The target was 2-amino-4-hydroxy-6-hydroxymethyldihydropteridine pyrophosphokinase from Planctomycetota.

Target sequence: MSRETVKAYVGLGSNLGDRAGMLRRAIEGLCALGEPGTLVVSSVYETAPVDAPAGSPSFLNAVAGVTTKLDAPSLRDALMRLERAAGRQTGDRNAPRELDLDLLFFGDRVIETAELTVPHPRLHERRFVLEPLAELACGLVHPGLRRTVGDLRDNARTRFPGQVVTRVEVSLDLTLLRG

Starting minibinder: QEELERELYYRRLFFLEHYAIVLDAYFNSSSPRRRRMYLRMMIRGVRDYARFIRRWLRRLRRALQQ

Backbone model:
């Protein structure tokens, strides 16, 4: 058994163009960065964008998990490269698709450097993270807050009722990953 | 068409990054089943990108005819 494999959870969001295709391609990347057979993916949720221009489409959000031999900085770097390559343009209806990729958990580790904070510092305040994450990791204990993900989700529902998060029937078309 | 050019720039960049990640996994896998999966991902990615380019060229042509 490798002592160097770690279960990681990544938050995904996209709010422009082929949102489902963007999430699919990001999840394919995560699959390739993880150990065989370890990918798990949540349902897809639709959420209102924060600080977005008028007329911006809503986000599609999901969470994925993989077990990986990569260390946390290497995984974050791969996520950052994909995110940066997706680009972002506020206020432009014809702008490239946006992709947000957030490293939420890296095993039970607490990492606090200038370039990386794990667990993600805002996850406990974000229903668009906690609802899909709880589908995959309800019993996971947040190492800093000492609460389970399920507890954090329930607390966020009470504390942030204005964060509207709706589960949607959107196919990411992940059939290739089953082979 | 500044918006069209920006769309192409990022779509190309993302295609290349996704392709690089999957290709690296392909070469680092010894499992024929996994290698076929990665190859299928890359083939689909190339087909999707080619479809985007054809649509993008039609949109550019329309913009230039104004």
């Amino acid at each position: 058994m490798s002592r160097e494999t770690v279960k990681a959870y990544v938050g995904l969001g996209s709010n422009l163009g082929d949102r489902a295709g963007m999430l699919r391609r990001a999840i394919e990347g995560l699959c390739a960065l993880g150990e065989p057979g370890t990918l798990v993916v949540s349902s897809v949720y639709e959420t209102a964008p924060v600080d977005a221009p008028a007329g911006s489409p809503s986000f599609l959000n999901a969470v994925a998990g993989v077990t990986t031999k990569l260390d946390a900085p290497s995984l974050r770097d791969a996520l950052m490269r994909l995110e940066r390559a997706a680009g972002r343009q506020t206020g432009d209806r014809n702008a490239p698709r946006e992709l947000d990729l957030d490293l939420l958990f890296f095993g039970d580790r607490v990492i606090e450097t200038a370039e990386l904070t794990v667990p993600h510092p805002r996850l406990h305040e974000r229903r668009f993270v906690l609802e899909p994450l709880a589908e995959l990791a309800c019993g996971l204990v947040h190492p800093g807050l000492r609460r389970t993900v399920g507890d954090l989700r329930d607390n966020a529902r009470t504390r942030f009722p204005g964060q509207v998060v709706t589960r949607v029937e959107v196919s990411l078309d992940l059939t290739l990953l089953r082979g | 068409q500044e918006e069209l050019e920006r769309e192409l720039y990022y779509r190309r960049l993302f295609f290349l990054e996704h392709y690089a990640i999957v290709l690296d996994a392909y070469f680092n896998s010894s499992s024929p089943r996994r290698r076929r999966m990665y190859l299928r991902m890359m083939i689909r990615g190339v087909r999707d990108y080619a479809r985007f380019i054809r649509r993008w060229l039609r949109r550019l042509r329309r913009a230039l005819q104004q």

All structures and outcomes described here were predicted by computation, and none was measured experimentally.

The first candidate, H18F/G45A/Q65R, performed about as well in silico as its parent, the starting design, which was retained. Binder His18 had rested against target Arg25 and hydrogen-bonded to Glu28. Phenylalanine touched both without that bond, while binder Arg44 gained a salt bridge to target Glu28. The other substitutions made no lasting contact with the target.

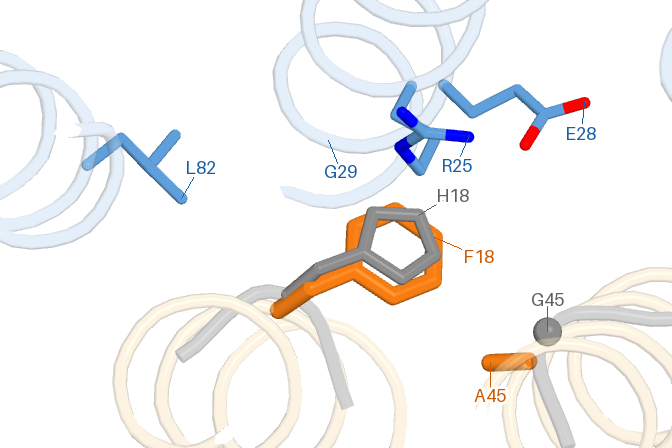
H18F and G45A with target Arg25, Glu28 and Gly29; close-ups show old side chains in gray, new ones in orange and target residues in blue. The close-ups each come from a single predicted structure, whose polar contacts are dashed; only those that persist from model to model count as bonds in the text.

E17D/R34Y was predicted to impair binding severely, and the candidate could not be placed reliably on the target. In the parent, binder Glu17 lay against target Arg81 and Ala85, and binder Arg34 against target Pro36. Aspartate keeps the charge but shortens the reach, although either substitution could have been responsible.

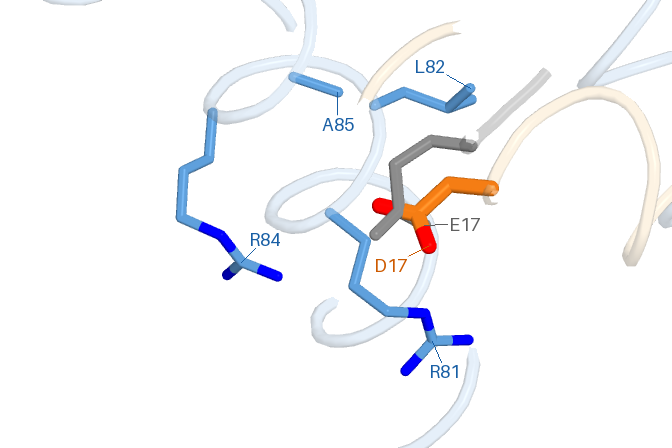
E17D with target Arg81, Leu82 and Ala85.

H18N/Y38F underperformed the parent in silico. Binder Asn18 exchanged histidine's contacts for a hydrogen bond to the backbone of target Arg25, while binder Phe38 preserved tyrosine's contact with target Ala32. New polar contacts from binder Arg34 and Arg44 did not compensate. A small amide may have covered target Arg25 less well than a ring.

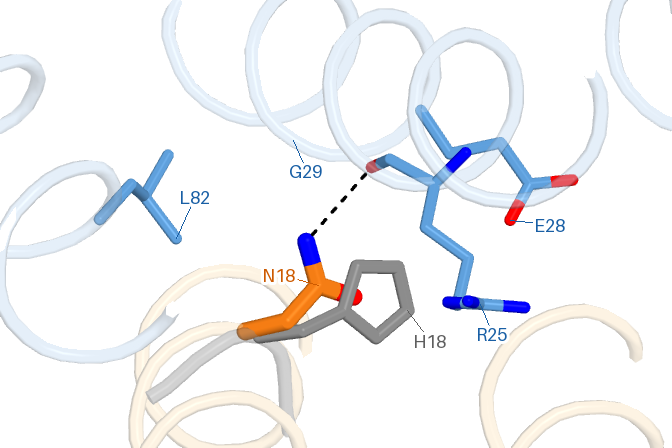
H18N with target Arg25 and Glu28.

With Y10T/D48N, predicted binding deteriorated sharply and no dependable binding mode emerged. Binder Tyr10 had leaned on target Gly87, and binder Asp48 had formed a salt bridge with target Arg24. The substitutions removed an aromatic surface and a complementary charge together, either of which might have mattered.

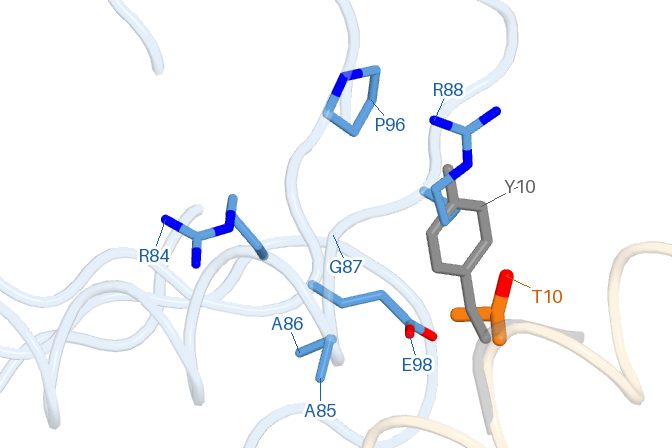
Y10T with target Ala86, Gly87 and Arg88.

A25I/M41Y underperformed by a wide margin in silico, leaving the binder's placement uncertain. Binder Ala25 had faced target Ala32, and the flexible binder Met41 had fitted against target Glu28 and Leu177. Both replacements were bulkier, so crowding was a plausible cause.

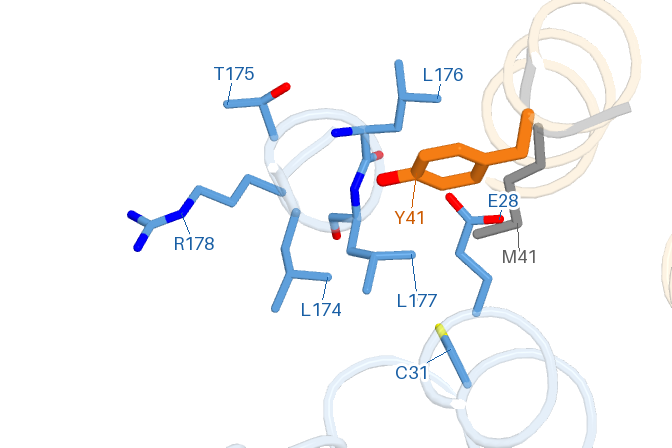
M41Y, overlaid on the parent's pose, with target Glu28, Leu176 and Leu177.

R11A/F14W/M41F was predicted to impair binding greatly and yielded no trustworthy complex. Alanine removed a positive charge near target Arg25, but the other substitutions introduced larger or stiffer groups. Binder Phe14 had nestled among target Met22, Arg25, Leu82, Ala85, Ala86 and Leu99, a largely hydrophobic pocket that may have been too tight for tryptophan.

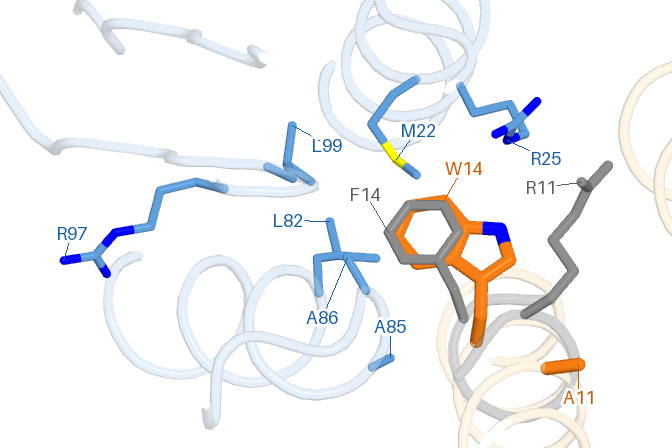
F14W and R11A with target Met22, Arg25, Leu82 and Leu99.

E7D/R59V fell far below the parent in silico, with no well-defined position on the target. Neither original residue had consistently touched the target, so the contacts offered no explanation. Aspartate and valine both favor helices less than the residues they replaced, which might have unsettled the binder.

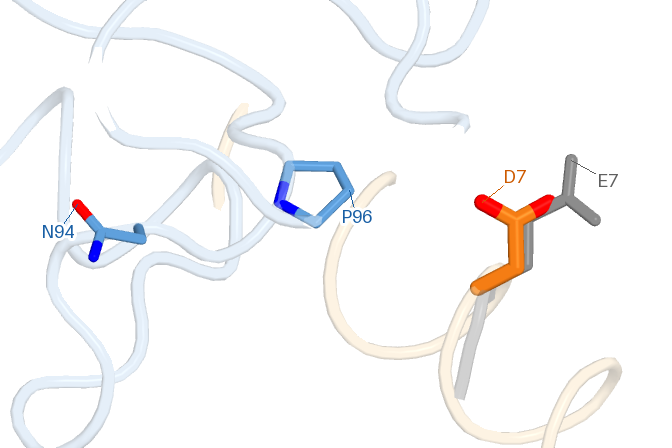
E7D with target Asn94 and Pro96.

L13S/H18L/R51E strongly outperformed the parent in silico and replaced it. Binder Leu18 remained against target Arg25 without histidine's hydrogen bond to Glu28, which instead paired with binder Arg44. Binder Ser13 kept the contact with target Ala85, and binder Glu51 made none. Leucine may have suited the aliphatic stem of target Arg25, and the reduced positive charge may have suited this arginine-rich surface, but the contributions could not be separated.

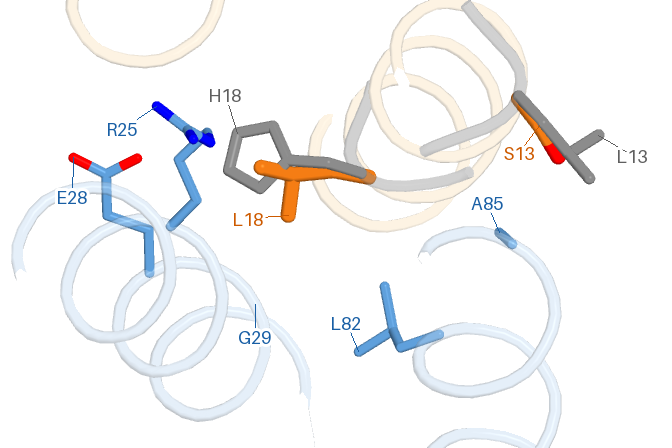
H18L and L13S with target Arg25, Glu28 and Ala85.

Y10D/E17I was predicted to impair binding markedly relative to this new parent. There, binder Tyr10 touched target Ala86 and Gly87 and hydrogen-bonded to Gln89; aspartate retained only the Gly87 contact. Binder Ile17 still met target Arg81 and Leu82, but without a charge to complement the arginine. Either loss could have contributed.

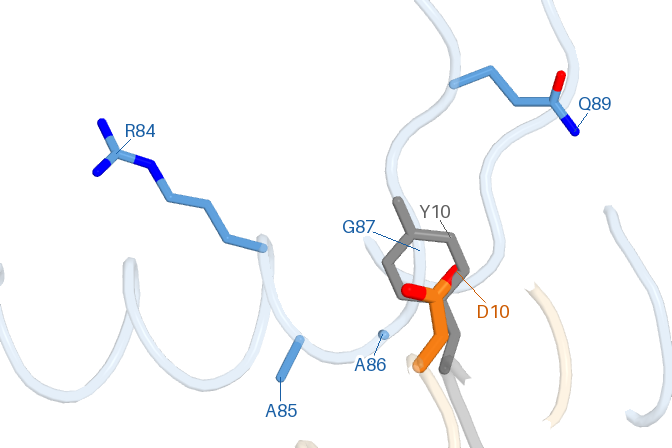
Y10D with target Ala86, Gly87 and Gln89.

E17M/R40L also underperformed in silico. Binder Met17 added target Ala85 to the existing contacts with Arg81 and Leu82, and binder Leu40 stayed against target Leu176 as arginine had. The added hydrophobic contact apparently did not make up for removing two charged side chains.

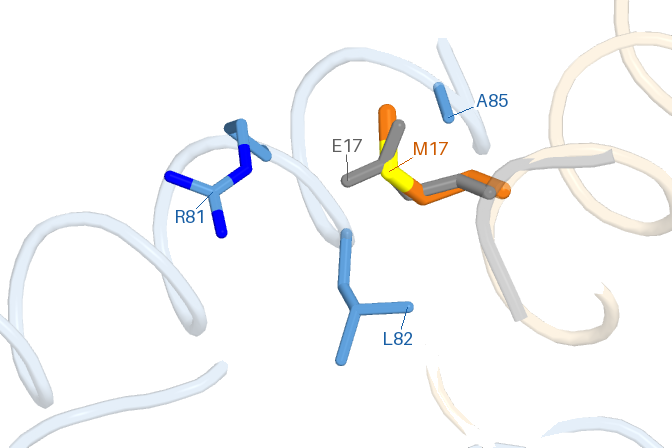
E17M with target Arg81, Leu82 and Ala85.

For I21Q/M37E/R44F, the prediction was heavily impaired binding, without a credible docked arrangement. Polar groups replaced binder Ile21, which had touched target Leu33 and Leu82, and binder Met37, which had touched target Cys31 and Leu177. Phenylalanine, meanwhile, could not reproduce the salt bridges from binder Arg44 to target Glu28 and Asp173.

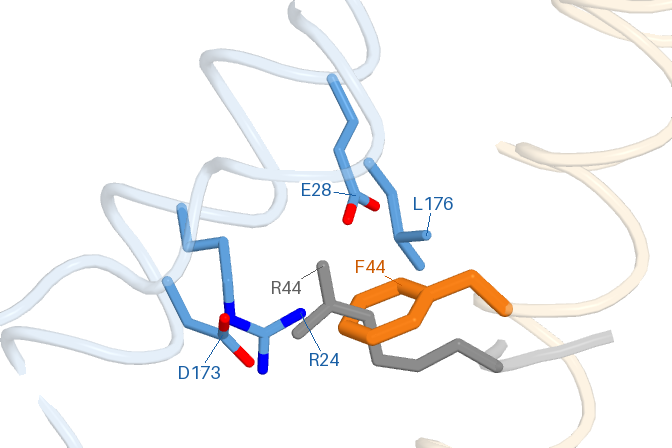
R44F with target Arg24, Glu28, Asp173 and Leu176.

E17L/R44Q substantially underperformed the parent in silico. Binder Leu17 preserved the contacts with target Arg81 and Leu82. Binder Gln44 kept only target Leu176, losing both salt bridges, the contact with Arg24 and a hydrogen bond to the Asp173 backbone. That network was probably worth more than relief from repulsion by target Arg24, although position 17 had also lost its charge.

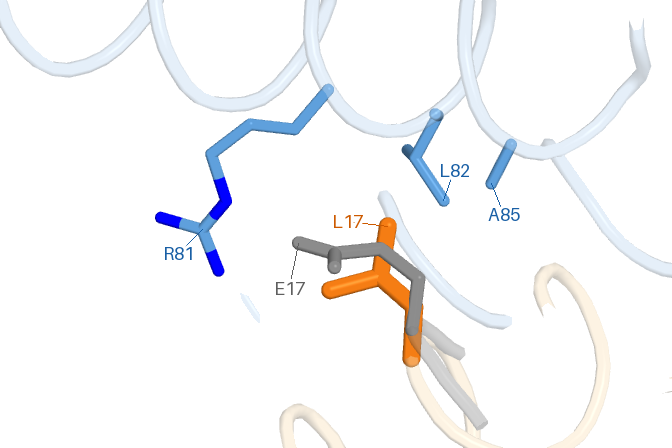
E17L with target Arg81 and Leu82.

L16K/D48E was predicted to improve binding and became the parent. Binder Asp48 had paired with target Arg24 alone, whereas the longer glutamate formed salt bridges with both Arg24 and Arg25. This extra reach was a likely explanation, though an indirect effect from binder position 16, which stayed clear of the target, could not be excluded.

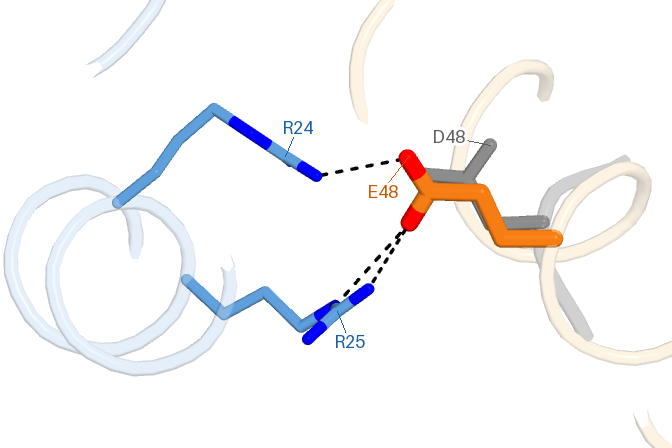
D48E with target Arg24 and Arg25.

R34Y/G45A outperformed that parent in silico, and both substitutions were carried forward. Binder Tyr34 extended arginine's contact with target Pro36 to Gly37, as a flat ring against a loop readily can. Binder Ala45 made no lasting contact but may have steadied its helix. Binder Leu18 also gained contact with target Glu28, and binder Ile21 with target Gly29 and Ala32. In hindsight, E17D seemed the likelier liability in E17D/R34Y, although the parents differed.

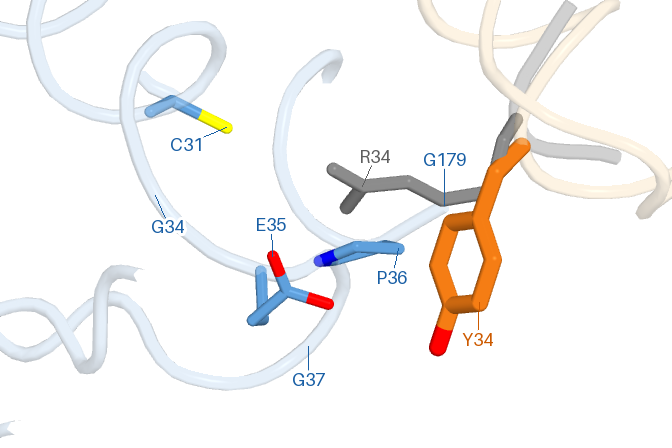
R34Y with target Pro36 and Gly37.

Q1M/R11G/M41I left predicted binding essentially unchanged and was not adopted. Binder Gly11 removed the like charge near target Arg25, and binder Met1 stayed off the interface. Binder Ile41 added target Leu176 to the Glu28 and Leu177 contacts, while binder Leu18 lost target Glu28. Position 41 thus appeared to accept another aliphatic residue.

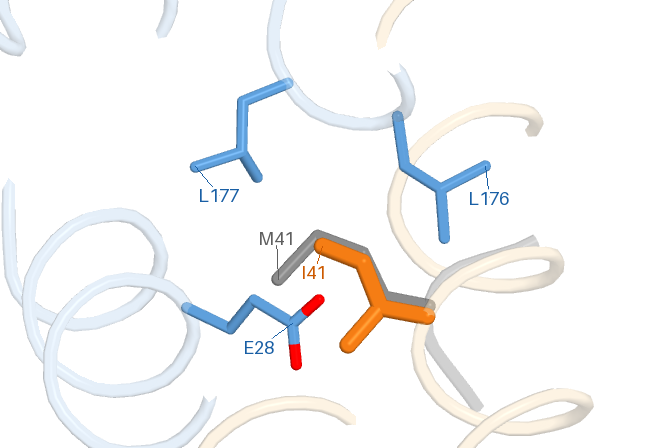
M41I with target Glu28, Leu176 and Leu177.

R11L/M37L/Y38F was predicted to impair binding. Binder Leu11 made no lasting contact. Binder Leu37 kept target Leu177 and gained Pro36 but lost methionine's contacts with Cys31 and Gly179. Binder Phe38 added target Pro36 to Ala32, while binder Arg33 lost its hydrogen bond to the target Arg178 backbone. A looser hold on the target's C-terminus may have been responsible, though Y38F had now appeared in two underperforming candidates.

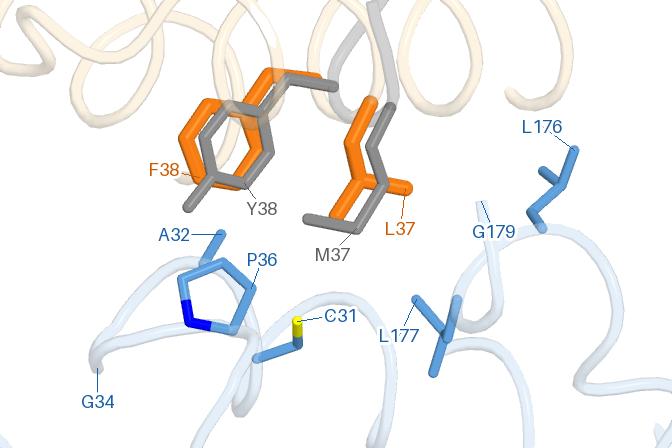
M37L and Y38F with target Cys31, Ala32, Pro36 and Leu177.

Y10Q/R11E matched the parent in silico and did not replace it. Binder Glu11 turned the repulsion with target Arg25 into a salt bridge, but binder Glu48 lost its own bridge to that arginine. Binder Gln10 retained target Gly87 while giving up Ala86 and Gln89. Gains and losses may have cancelled.

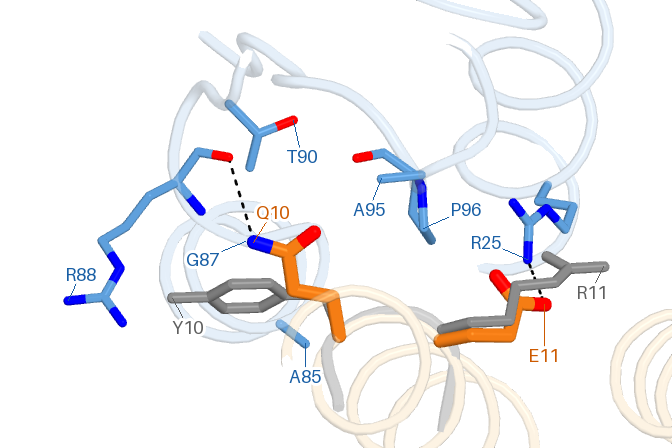
Y10Q and R11E with target Arg25 and Gly87.

F14Q/E48H underperformed severely in silico. Binder Gln14 hydrogen-bonded to target Arg25 but no longer reached Leu82 or Leu99. Binder His48 touched and hydrogen-bonded to target Arg24, forfeiting both salt bridges. The new hydrogen bonds were presumably poor substitutes for hydrophobic burial and charge pairing.

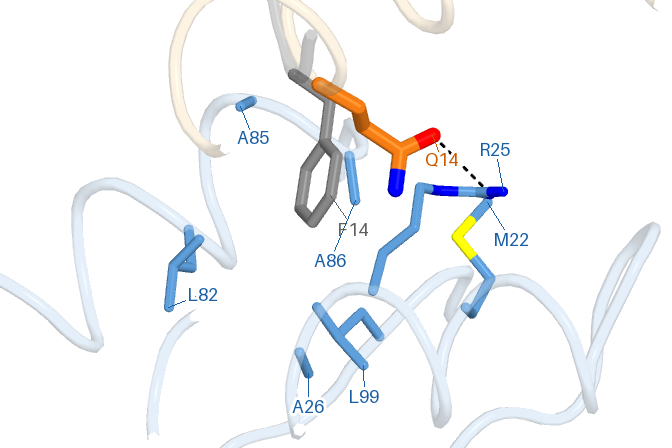
F14Q with target Met22, Arg25, Leu82 and Leu99.

The best design overall was therefore the R34Y/G45A candidate, which carried L13S/L16K/H18L/R34Y/G45A/D48E/R51E. It far outperformed the starting design in silico, and its interface was predicted with confidence.

Final sequence: QEELERELYYRRSFFKELYAIVLDAYFNSSSPRYRRMYLRMMIRAVREYAEFIRRWLRRLRRALQQ

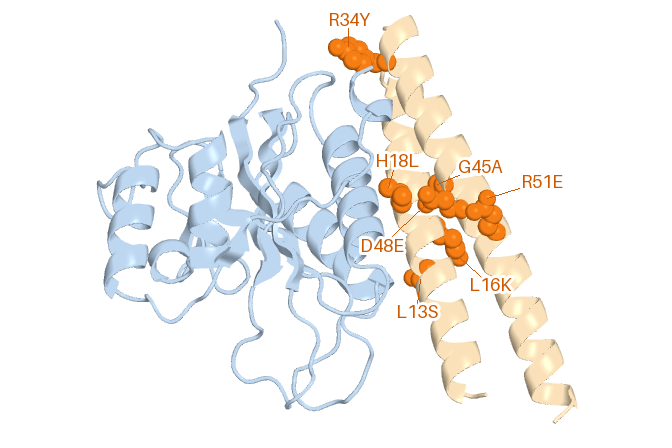
The final complex, with the target in pale blue, the binder in pale orange and side chains differing from the start as orange spheres.

Although no substitution was tested alone, the predictions favored a hydrophobic center flanked by complementary charges. On the binder's first helix, this meant phenylalanine at 14 in the pocket around target Leu82 and Leu99, leucine at 18 against target Arg25, isoleucine at 21 near target Leu33, and a small residue at 25 facing target Ala32. Glutamate at 17 paired with target Arg81 in the final model, and tyrosine at 10 reached target Gln89.

On the second helix, the predictions favored tyrosines at 34 and 38 against target Pro36 and Ala32, methionine at 37 and an aliphatic residue at 41 beside target Leu177, arginine at 44 bridging target Glu28 and Asp173, and glutamate at 48 spanning target Arg24 and Arg25. They argued against aromatic residues at 41, larger or polar residues at 14, polar residues at 21 and 37, loss of charge at 17, 44 or 48, and substitutions that might weaken either helix, even away from the interface.